The starting design is a 73-residue minibinder with two helices, set against a periplasmic heavy metal sensor from Flavobacteriaceae.

Target sequence: MQFRVFGLVCVVLLIPKLHFGQMQDCTLGIGNKDTEVIYQVFKLSGEQQVVAEALAAEYQKNSRLIQEEVDLLFESHPQATPEDLQKMAKKFDSLKVALTTMSRTFDQKLVGIFNEKQYEVYLQLCNEVMRKPLVPYRD

Starting binder: EEESEEAKELKKRIRTRPFEFLLQYIDFIIKRIEERIKETEDEEEKEELEEILKALKMFFEDLLKKMEQEEDQ

Predicted structure:
């Protein structure tokens, strides 16, 4: 009885952070799905597409490494007691934060290659979805 | 003025992205619990895991509904 309640509480505590946060970032998700939509919406040049593909590939490589750490955590971490589950959930939360932080950084690099017109399209799109625009990596 | 299909798709991705990450995490946990249920010989542990699994599947379906509501905006 108490074991099940603790397990559910640990999982639920990890989940609600998305529901009570402030205005979420306007993240384009480079590397999460195919990049064609991004190329067409922002009309990226050939040179910009090369940079975006490299960003996507590096994000995918690094996200797989984090996913492998998640897999290892669940395969090897003790799960017999409520205390074990709470420690596992805390470690998972750290991996989740690492993934979201990395995704945000790669999206900032993507936005950083936009010219003035492309960035204006980005700002308008972010306003329409009510998300906070990322600060580009620039001078 | 006119909004391209690509712009609609990108807005959908931005709106649903928080739910997709969460859904992927919950789906991963569900699959690991299902694997554990197949491996355990302890009937008491199996019953506990099946109750946790039921609760997680209900939560997963609720998140799917919330994501579908966001797509319709």
């Amino acid at each position: 009885m108490q074991f099940r309640v603790f397990g559910l509480v640990c999982v639920v505590l990890l989940i609600p952070k998305l529901h009570f946060g402030q205005m979420q970032d306007c993240t384009l998700g480079i590397g999460n799905k195919d990049t064609e939509v991004i190329y067409q919406v922002f009309k990226l040049s050939g040179e910009q597409q090369v940079v975006a593909e490299a960003l996507a590939a590096e994000y995918q490589k690094n996200s797989r490494l984090i996913q492998e750490e998640v897999d290892l955590l669940f395969e090897s971490h003790p799960q017999a007691t409520p205390e074990d589950l709470q420690k596992m959930a805390k470690k998972f939360d750290s991996l989740k934060v690492a993934l979201t932080t990395m995704s945000r950084t790669f999206d900032q690099k993507l936005v950083g290659i936009f010219n003035e017109k492309q960035y204006e399209v980005y700002l308008q799109l972010c306003n329409e979805v009510m998300r906070k625009p990322l600060v580009p990596y620039r001078d | 003025e006119e909004e391209s299909e690509e712009a609609k798709e990108l807005k959908k991705r931005i709106r649903t992205r928080p739910f997709e990450f969460l859904l992927q995490y919950i789906d991963f946990i569900i699959k690991r619990i299902e694997e554990r249920i197949k491996e355990t010989e302890d009937e008491e542990e199996k019953e506990e895991l099946e109750e946790i699994l039921k609760a997680l599947k209900m939560f997963f379906e609720d998140l799917l509904k919330k994501m579908e509501q966001e797509e319709d905006q």

No binding was measured: every structure and outcome here is a computational prediction.

The binder's first helix makes most of the contacts. Its Leu10 sits among target Leu28, Val37, Val41, Phe42 and Leu125, flanked by salt bridges from Lys11 to target Glu128 and from Arg13 to target Asp34. Farther along, Phe21 rests on target Lys96 and Leu99, while Tyr25 and Phe28 meet target Phe74. Throughout, residues belong to the binder unless labelled as the target's.

The first candidate, p.Arg17Leu + p.Leu63Glu, is predicted to bind less strongly than the start. Arg17 hydrogen-bonds to target Ser103; leucine cannot, and leans on target Asn32 instead. The pose shifts, and Leu10 and Ile14 leave target Leu125. Position 63 has no stable contact either way, though burying a glutamate could disturb the binder's own fold.

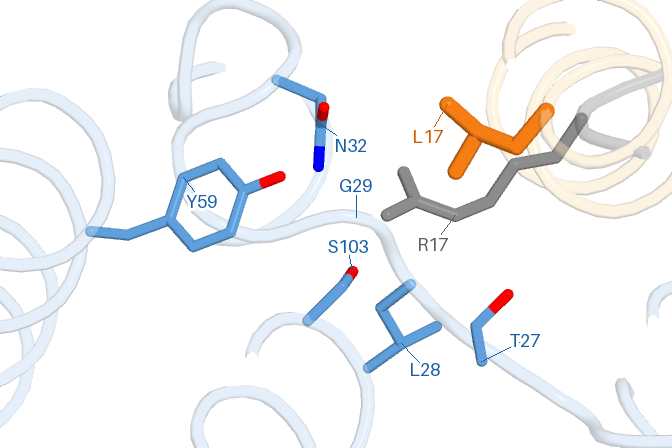
The site of p.Arg17Leu near target Asn32, Tyr59 and Ser103, with the old side chain gray, the new one orange and target residues blue. Only one of the repeated predictions is pictured each time, with dashes for its possible hydrogen bonds; the description keeps to bonds found in a majority of the models.

I'd call p.Leu10Pro + p.Phe21Leu + p.Phe59Leu a heavy loser for predicted binding. No reliable pose emerges, so there are no new contacts to read. Proline plausibly disrupts the helix where Leu10 fills its hydrophobic pocket, but Phe21 also loses its ring, and the effects cannot be separated.

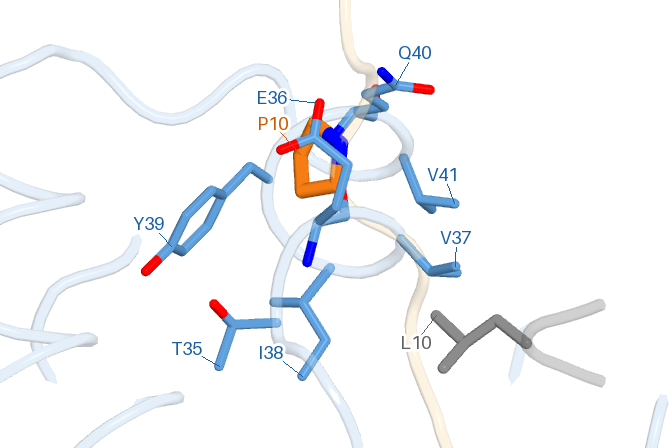
The p.Leu10Pro site, laid onto the earlier design's pose, near target Val37, Gln40 and Val41.

If p.Leu10Asn + p.Arg15Thr goes ahead, the running best is expected to remain by far the better binder. Again the placement is uncertain. A polar amide is likely a poor substitute for leucine among greasy side chains, and threonine may lack Arg15's reach to target Val129.

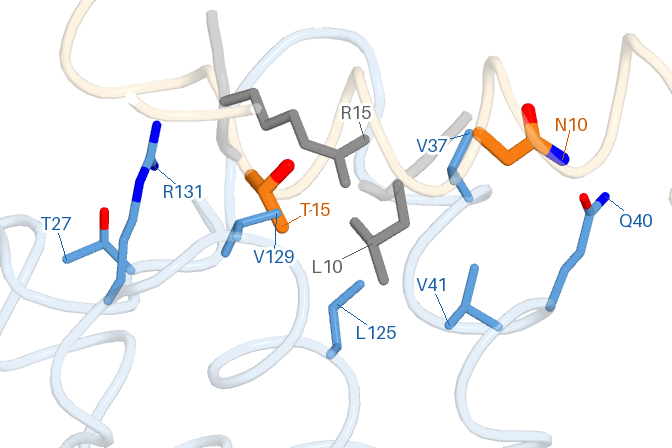
The p.Leu10Asn and p.Arg15Thr sites with target Val37, Val41, Val129 and Arg131.

The p.Leu10Val + p.Ala55Val variant is predicted to bind about as strongly as the running best, which stays. Val10 keeps target Val37 and Val41 but falls short of the rest of the pocket, and position 55 remains off the interface. This suggests that hydrophobic character at position 10 matters more than a complete fit.

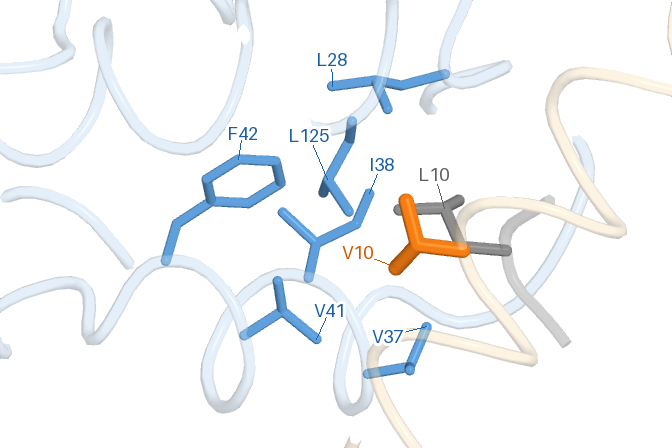
The p.Leu10Val site among target Leu28, Val37, Val41, Phe42 and Leu125.

I'd call p.Phe28His + p.Arg32Lys a predicted winner for binding, and it becomes the running best. His28 gives up target Val70 and Asp71, keeps a ring against target Phe74 and adds a hydrogen bond to target Gln79. Lys32 leaves target Phe74 and just grazes target Gln79. A polar ring may suit this partly polar edge, although neither mutation is tested alone.

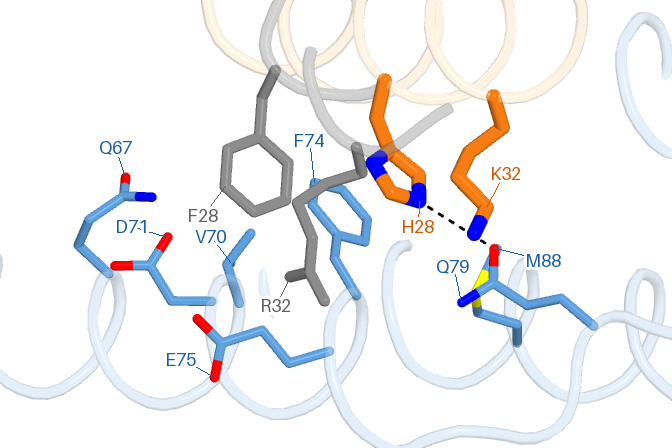
The p.Phe28His and p.Arg32Lys sites with target Val70, Asp71, Phe74 and Gln79.

With p.Glu20Lys + p.Glu70Val, the running best is expected to be roughly matched, and it stays. Glu20 loses its hydrogen bond to target Asn32, and its salt bridge with target Lys33 becomes a meeting of like charges. Position 70 makes no lasting contact. The tolerated charge reversal suggests that this salt bridge contributes little.

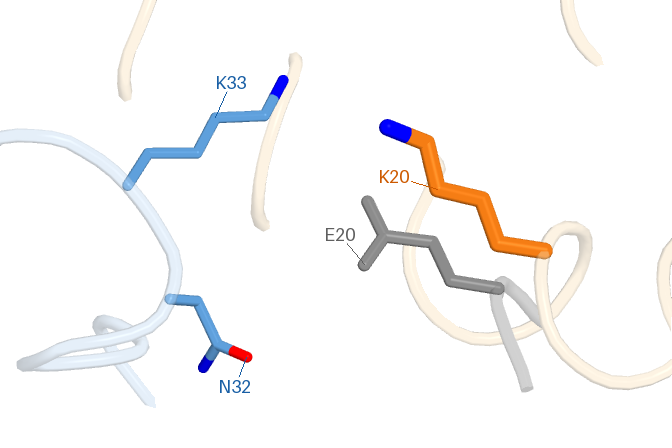
The p.Glu20Lys site beside target Asn32 and Lys33.

The p.Glu9Leu + p.Lys11His + p.Gln24His variant is expected to bind less strongly. Leu9 adds contact with target Asp34, His11 reduces the salt bridge with target Glu128 to a hydrogen bond, and His24 trades a hydrogen bond with target Gln67 for contact with target Phe74. Meanwhile Leu10 slips from target Leu28, Val37 and Phe42, which may contribute.

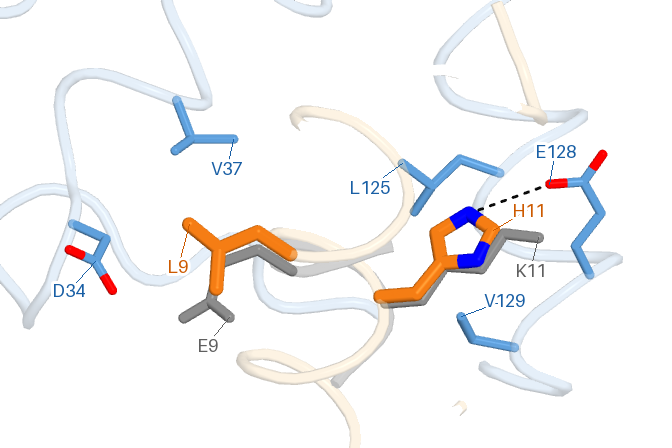
The p.Lys11His and p.Glu9Leu sites with target Asp34, Val37, Leu125 and Glu128.

I'd call p.Glu6Leu + p.Lys11Trp a loser for predicted binding. Leu6 rests on target Gln40 as glutamate did. Trp11 covers target Leu125 and Val129 but abandons target Glu128, and Leu10 loses target Leu28. A bulky ring may fit poorly beside the pocket.

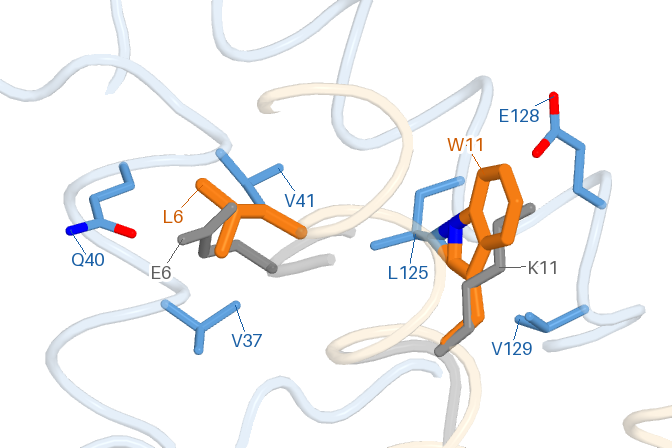
The p.Lys11Trp and p.Glu6Leu sites with target Gln40, Leu125, Glu128 and Val129.

If p.Glu6Ser + p.Glu44Leu goes ahead, the running best should be about equalled in predicted binding, so it is kept. Ser6 hydrogen-bonds to target Gln40 where glutamate simply lay against it, and Leu44 drops the contact with target Met1. Both positions appear forgiving.

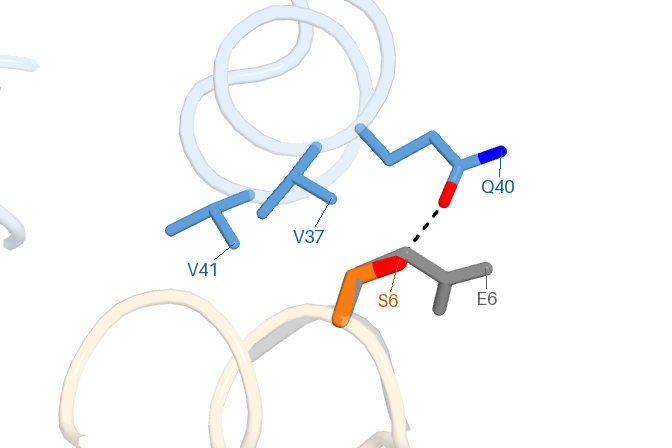
The p.Glu6Ser site near target Val37, Gln40 and Val41.

The p.Glu48Asp + p.Lys66Thr variant is predicted to bind about as strongly, and is not carried forward. The shorter acid moves from target Met1 to target Val5, while Thr66 only brushes target Phe20. These look like minor exchanges at the rim.

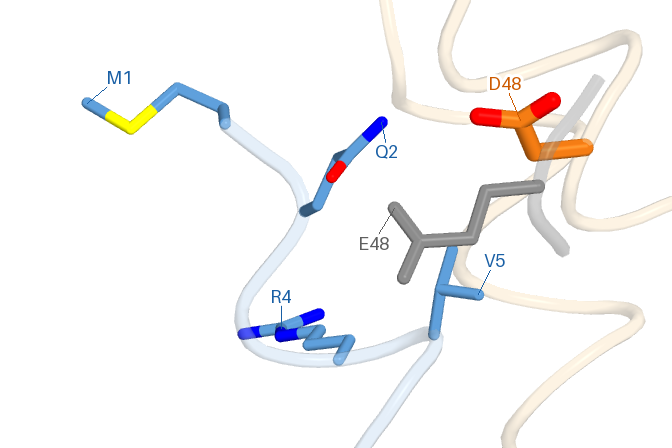
The p.Glu48Asp site near target Met1, Arg4 and Val5.

I'd call p.Phe21Leu + p.Phe59Trp a predicted loser for binding. In the running best, Phe21 lies among target Val70, Phe92, Leu95, Lys96 and Leu99; leucine retains only a faint touch on target Lys96. Trp59 reaches target Leu13, but Arg17 loses its hydrogen bond to target Tyr59. The vacated hydrophobic patch is a plausible cause, though tryptophan may share the blame.

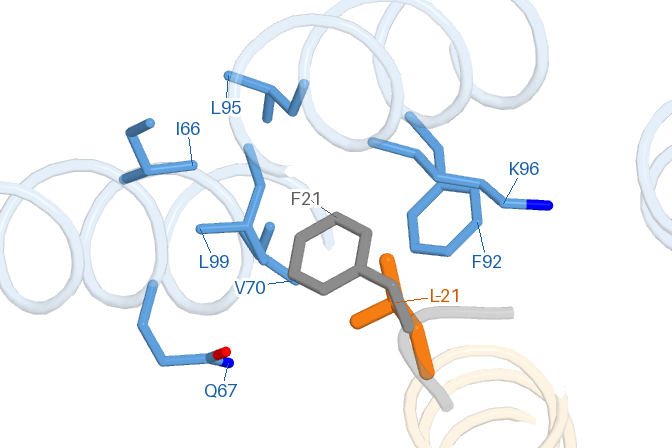
The p.Phe21Leu site with target Val70, Phe92, Leu95, Lys96 and Leu99.

With p.Phe21Met + p.Asp27Asn + p.Arg36Met, the running best is predicted to be outperformed, and this candidate replaces it. Met21 holds target Phe92, Lys96 and Leu99, perhaps because its flexible, unbranched chain reaches where leucine's did not. Asn27 stays off the interface, Met36 skims target Gln79, and Glu70 gains a salt bridge with target Arg131. Since position 21 covers less than before, its contacts alone do not explain the gain.

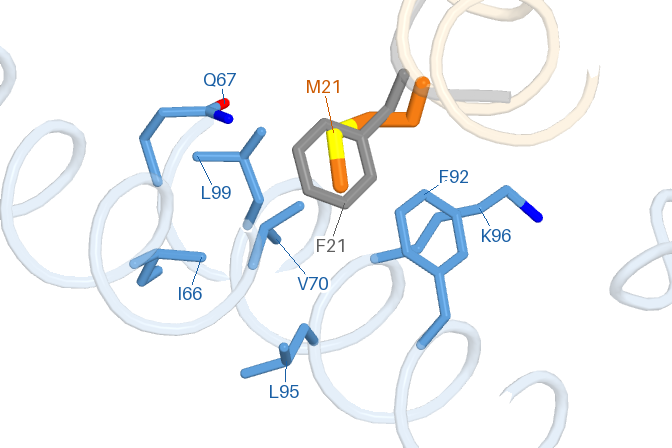
The p.Phe21Met site with target Phe92, Lys96 and Leu99.

The p.Leu22Pro + p.Ile52Phe variant is predicted to bind more strongly, and becomes the running best. Pro22 exchanges leucine's contact with target Leu18 for light touches on target Ile15 and Lys96. Phe52 extends isoleucine's slight contact with target Gly7 to target Val11 and Leu85, and Arg17 gains a salt bridge with target Asp107. Glycine may leave room for the ring, while proline may be acceptable just after Pro18, where the helix is presumably already irregular.

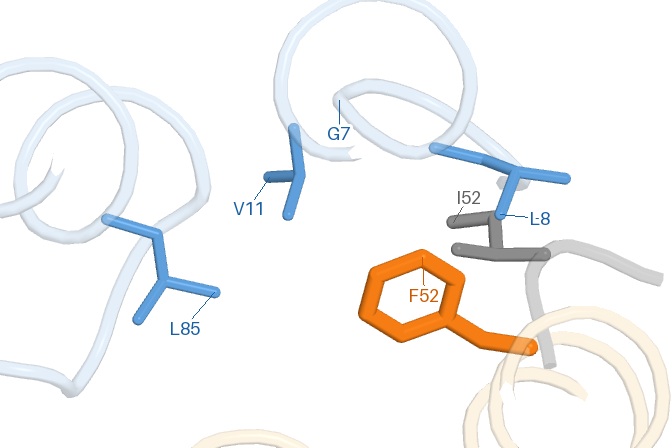
The p.Ile52Phe site with target Gly7, Val11 and Leu85.

I'd call p.Glu9Asp + p.Lys11Ile + p.Ile26Val neutral for predicted binding, leaving the running best in place. Asp9 scarcely reaches target Val37, and Val26 loses target Ile15. Ile11 lies against target Leu125, Glu128 and Val129 without a salt bridge. That bridge therefore seems dispensable, and the earlier histidine and tryptophan results may reflect ring shape or the accompanying mutations.

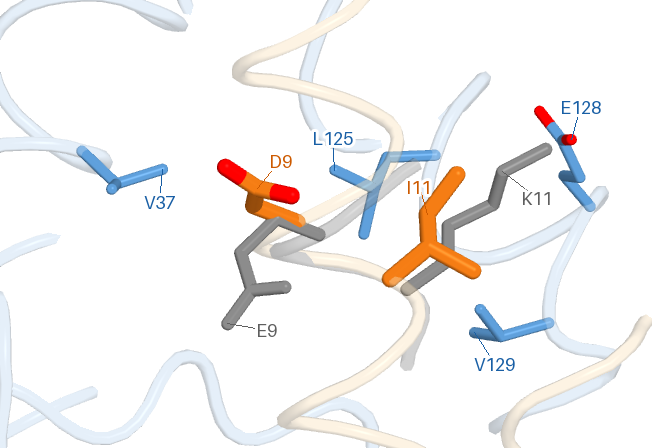
The p.Lys11Ile and p.Glu9Asp sites with target Val37, Leu125, Glu128 and Val129.

If p.Tyr25Phe + p.Glu71Ala goes ahead, the running best is expected to be outperformed, so both mutations are carried forward. Phe25 gives up tyrosine's hydrogen bonds to the backbone of target Leu85 and Ala89, keeps target Phe74, Met88, Ala89 and Phe92, and adds target Leu14. In so hydrophobic a pocket, the hydroxyl may cost more to bury than its bonds repay. Position 71 makes no stable contact, though an indirect effect is possible.

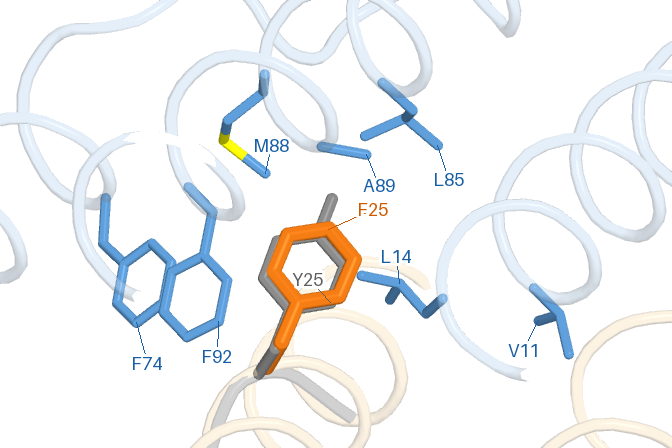
The p.Tyr25Phe site among target Leu14, Phe74, Met88, Ala89 and Phe92.

The p.Arg15Phe + p.Glu20Tyr variant is expected to bind less strongly. Phe15 keeps target Val129 and adds target Arg131, while Tyr20 loses glutamate's marginal contact with target Asn32 and Lys33. Nearby, Ile14 leaves target Val129 and Arg17 lets go of target Tyr59, so the rings may unsettle their neighbours.

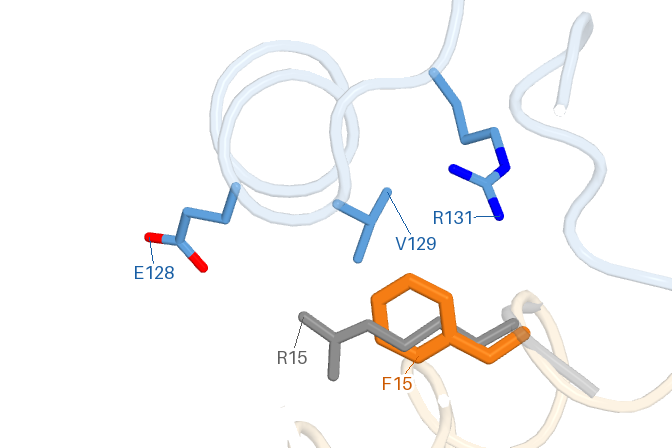
The p.Arg15Phe site with target Glu128, Val129 and Arg131.

I'd call p.Met21Asn + p.His28Lys a heavy loser for predicted binding. Asn21 only grazes target Leu99 and Thr100. Lys28 finds target Val70 and a salt bridge with target Asp71, but gives up target Phe74 and Gln79. The pose shifts, and Phe25 also loses target Phe74. A new charge pair apparently cannot replace this much hydrophobic packing.

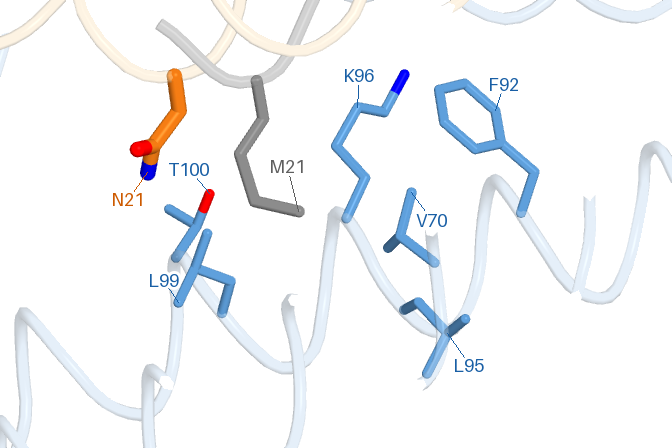
The p.Met21Asn site with target Phe92, Lys96, Leu99 and Thr100.

With p.Arg15Gln + p.Leu56Tyr, the running best is predicted to remain the better binder. Gln15 keeps target Val129 and adds a backbone hydrogen bond to target Arg131, while Tyr56 reaches target Val11. However, Lys11 leaves target Leu125 and Ile14 leaves target Val129, which may offset these additions.

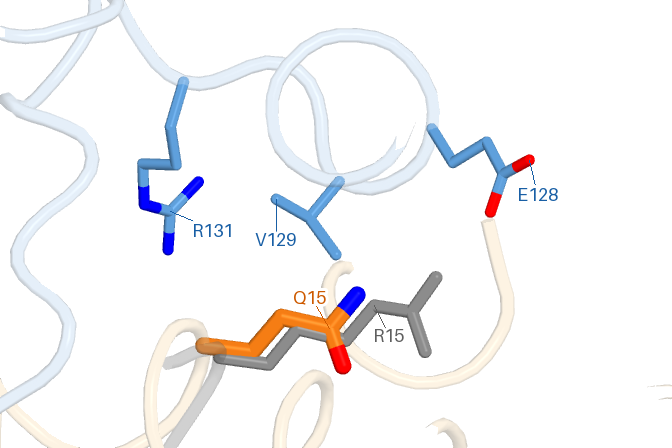
The p.Arg15Gln site with target Glu128, Val129 and Arg131.

The best design overall carries p.Phe21Met + p.Leu22Pro + p.Tyr25Phe + p.Asp27Asn + p.Phe28His + p.Arg32Lys + p.Arg36Met + p.Ile52Phe + p.Glu71Ala. It is predicted to bind far better than the start, with a confidently modelled interface.

Final binder: EEESEEAKELKKRIRTRPFEMPLQFINHIIKKIEEMIKETEDEEEKEELEEFLKALKMFFEDLLKKMEQEADQ

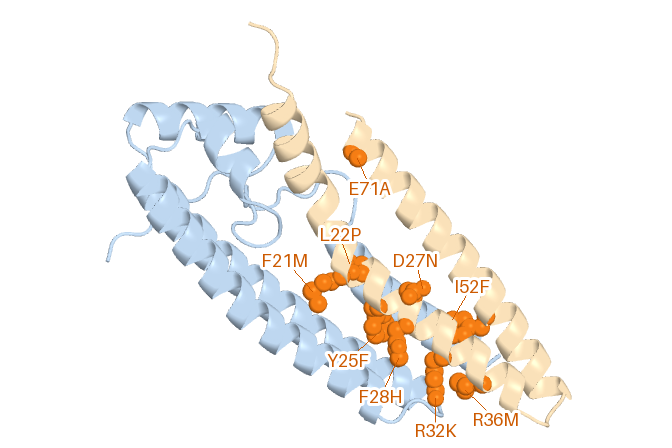
The final complex, with the target pale blue, the binder pale orange and side chains that differ from the start shown as orange spheres.

For this target, the predictions favor a binder that covers two hydrophobic regions. One, around target Val37, Val41 and Leu125, takes an aliphatic side chain at position 10, supported by Ile14. The other, around target Phe74, Phe92 and Leu99, suits a long nonpolar residue such as methionine at 21, phenylalanine at 25 and a ring that can hydrogen-bond at 28. Between them, keep Arg17 for target Tyr59 and Ser103. On the second helix, Phe52 and Phe59 cover target Phe3, Gly7, Val11 and Ile15.

The predictions leave some freedom at positions 6 and 48, and tolerate losing the salt bridges at 11 and 20. They argue against proline or asparagine at 10, leucine or asparagine at 21, rings at 11 and replacing Arg15. Each of those was tried alongside other mutations, so treat them as cautions rather than isolated effects.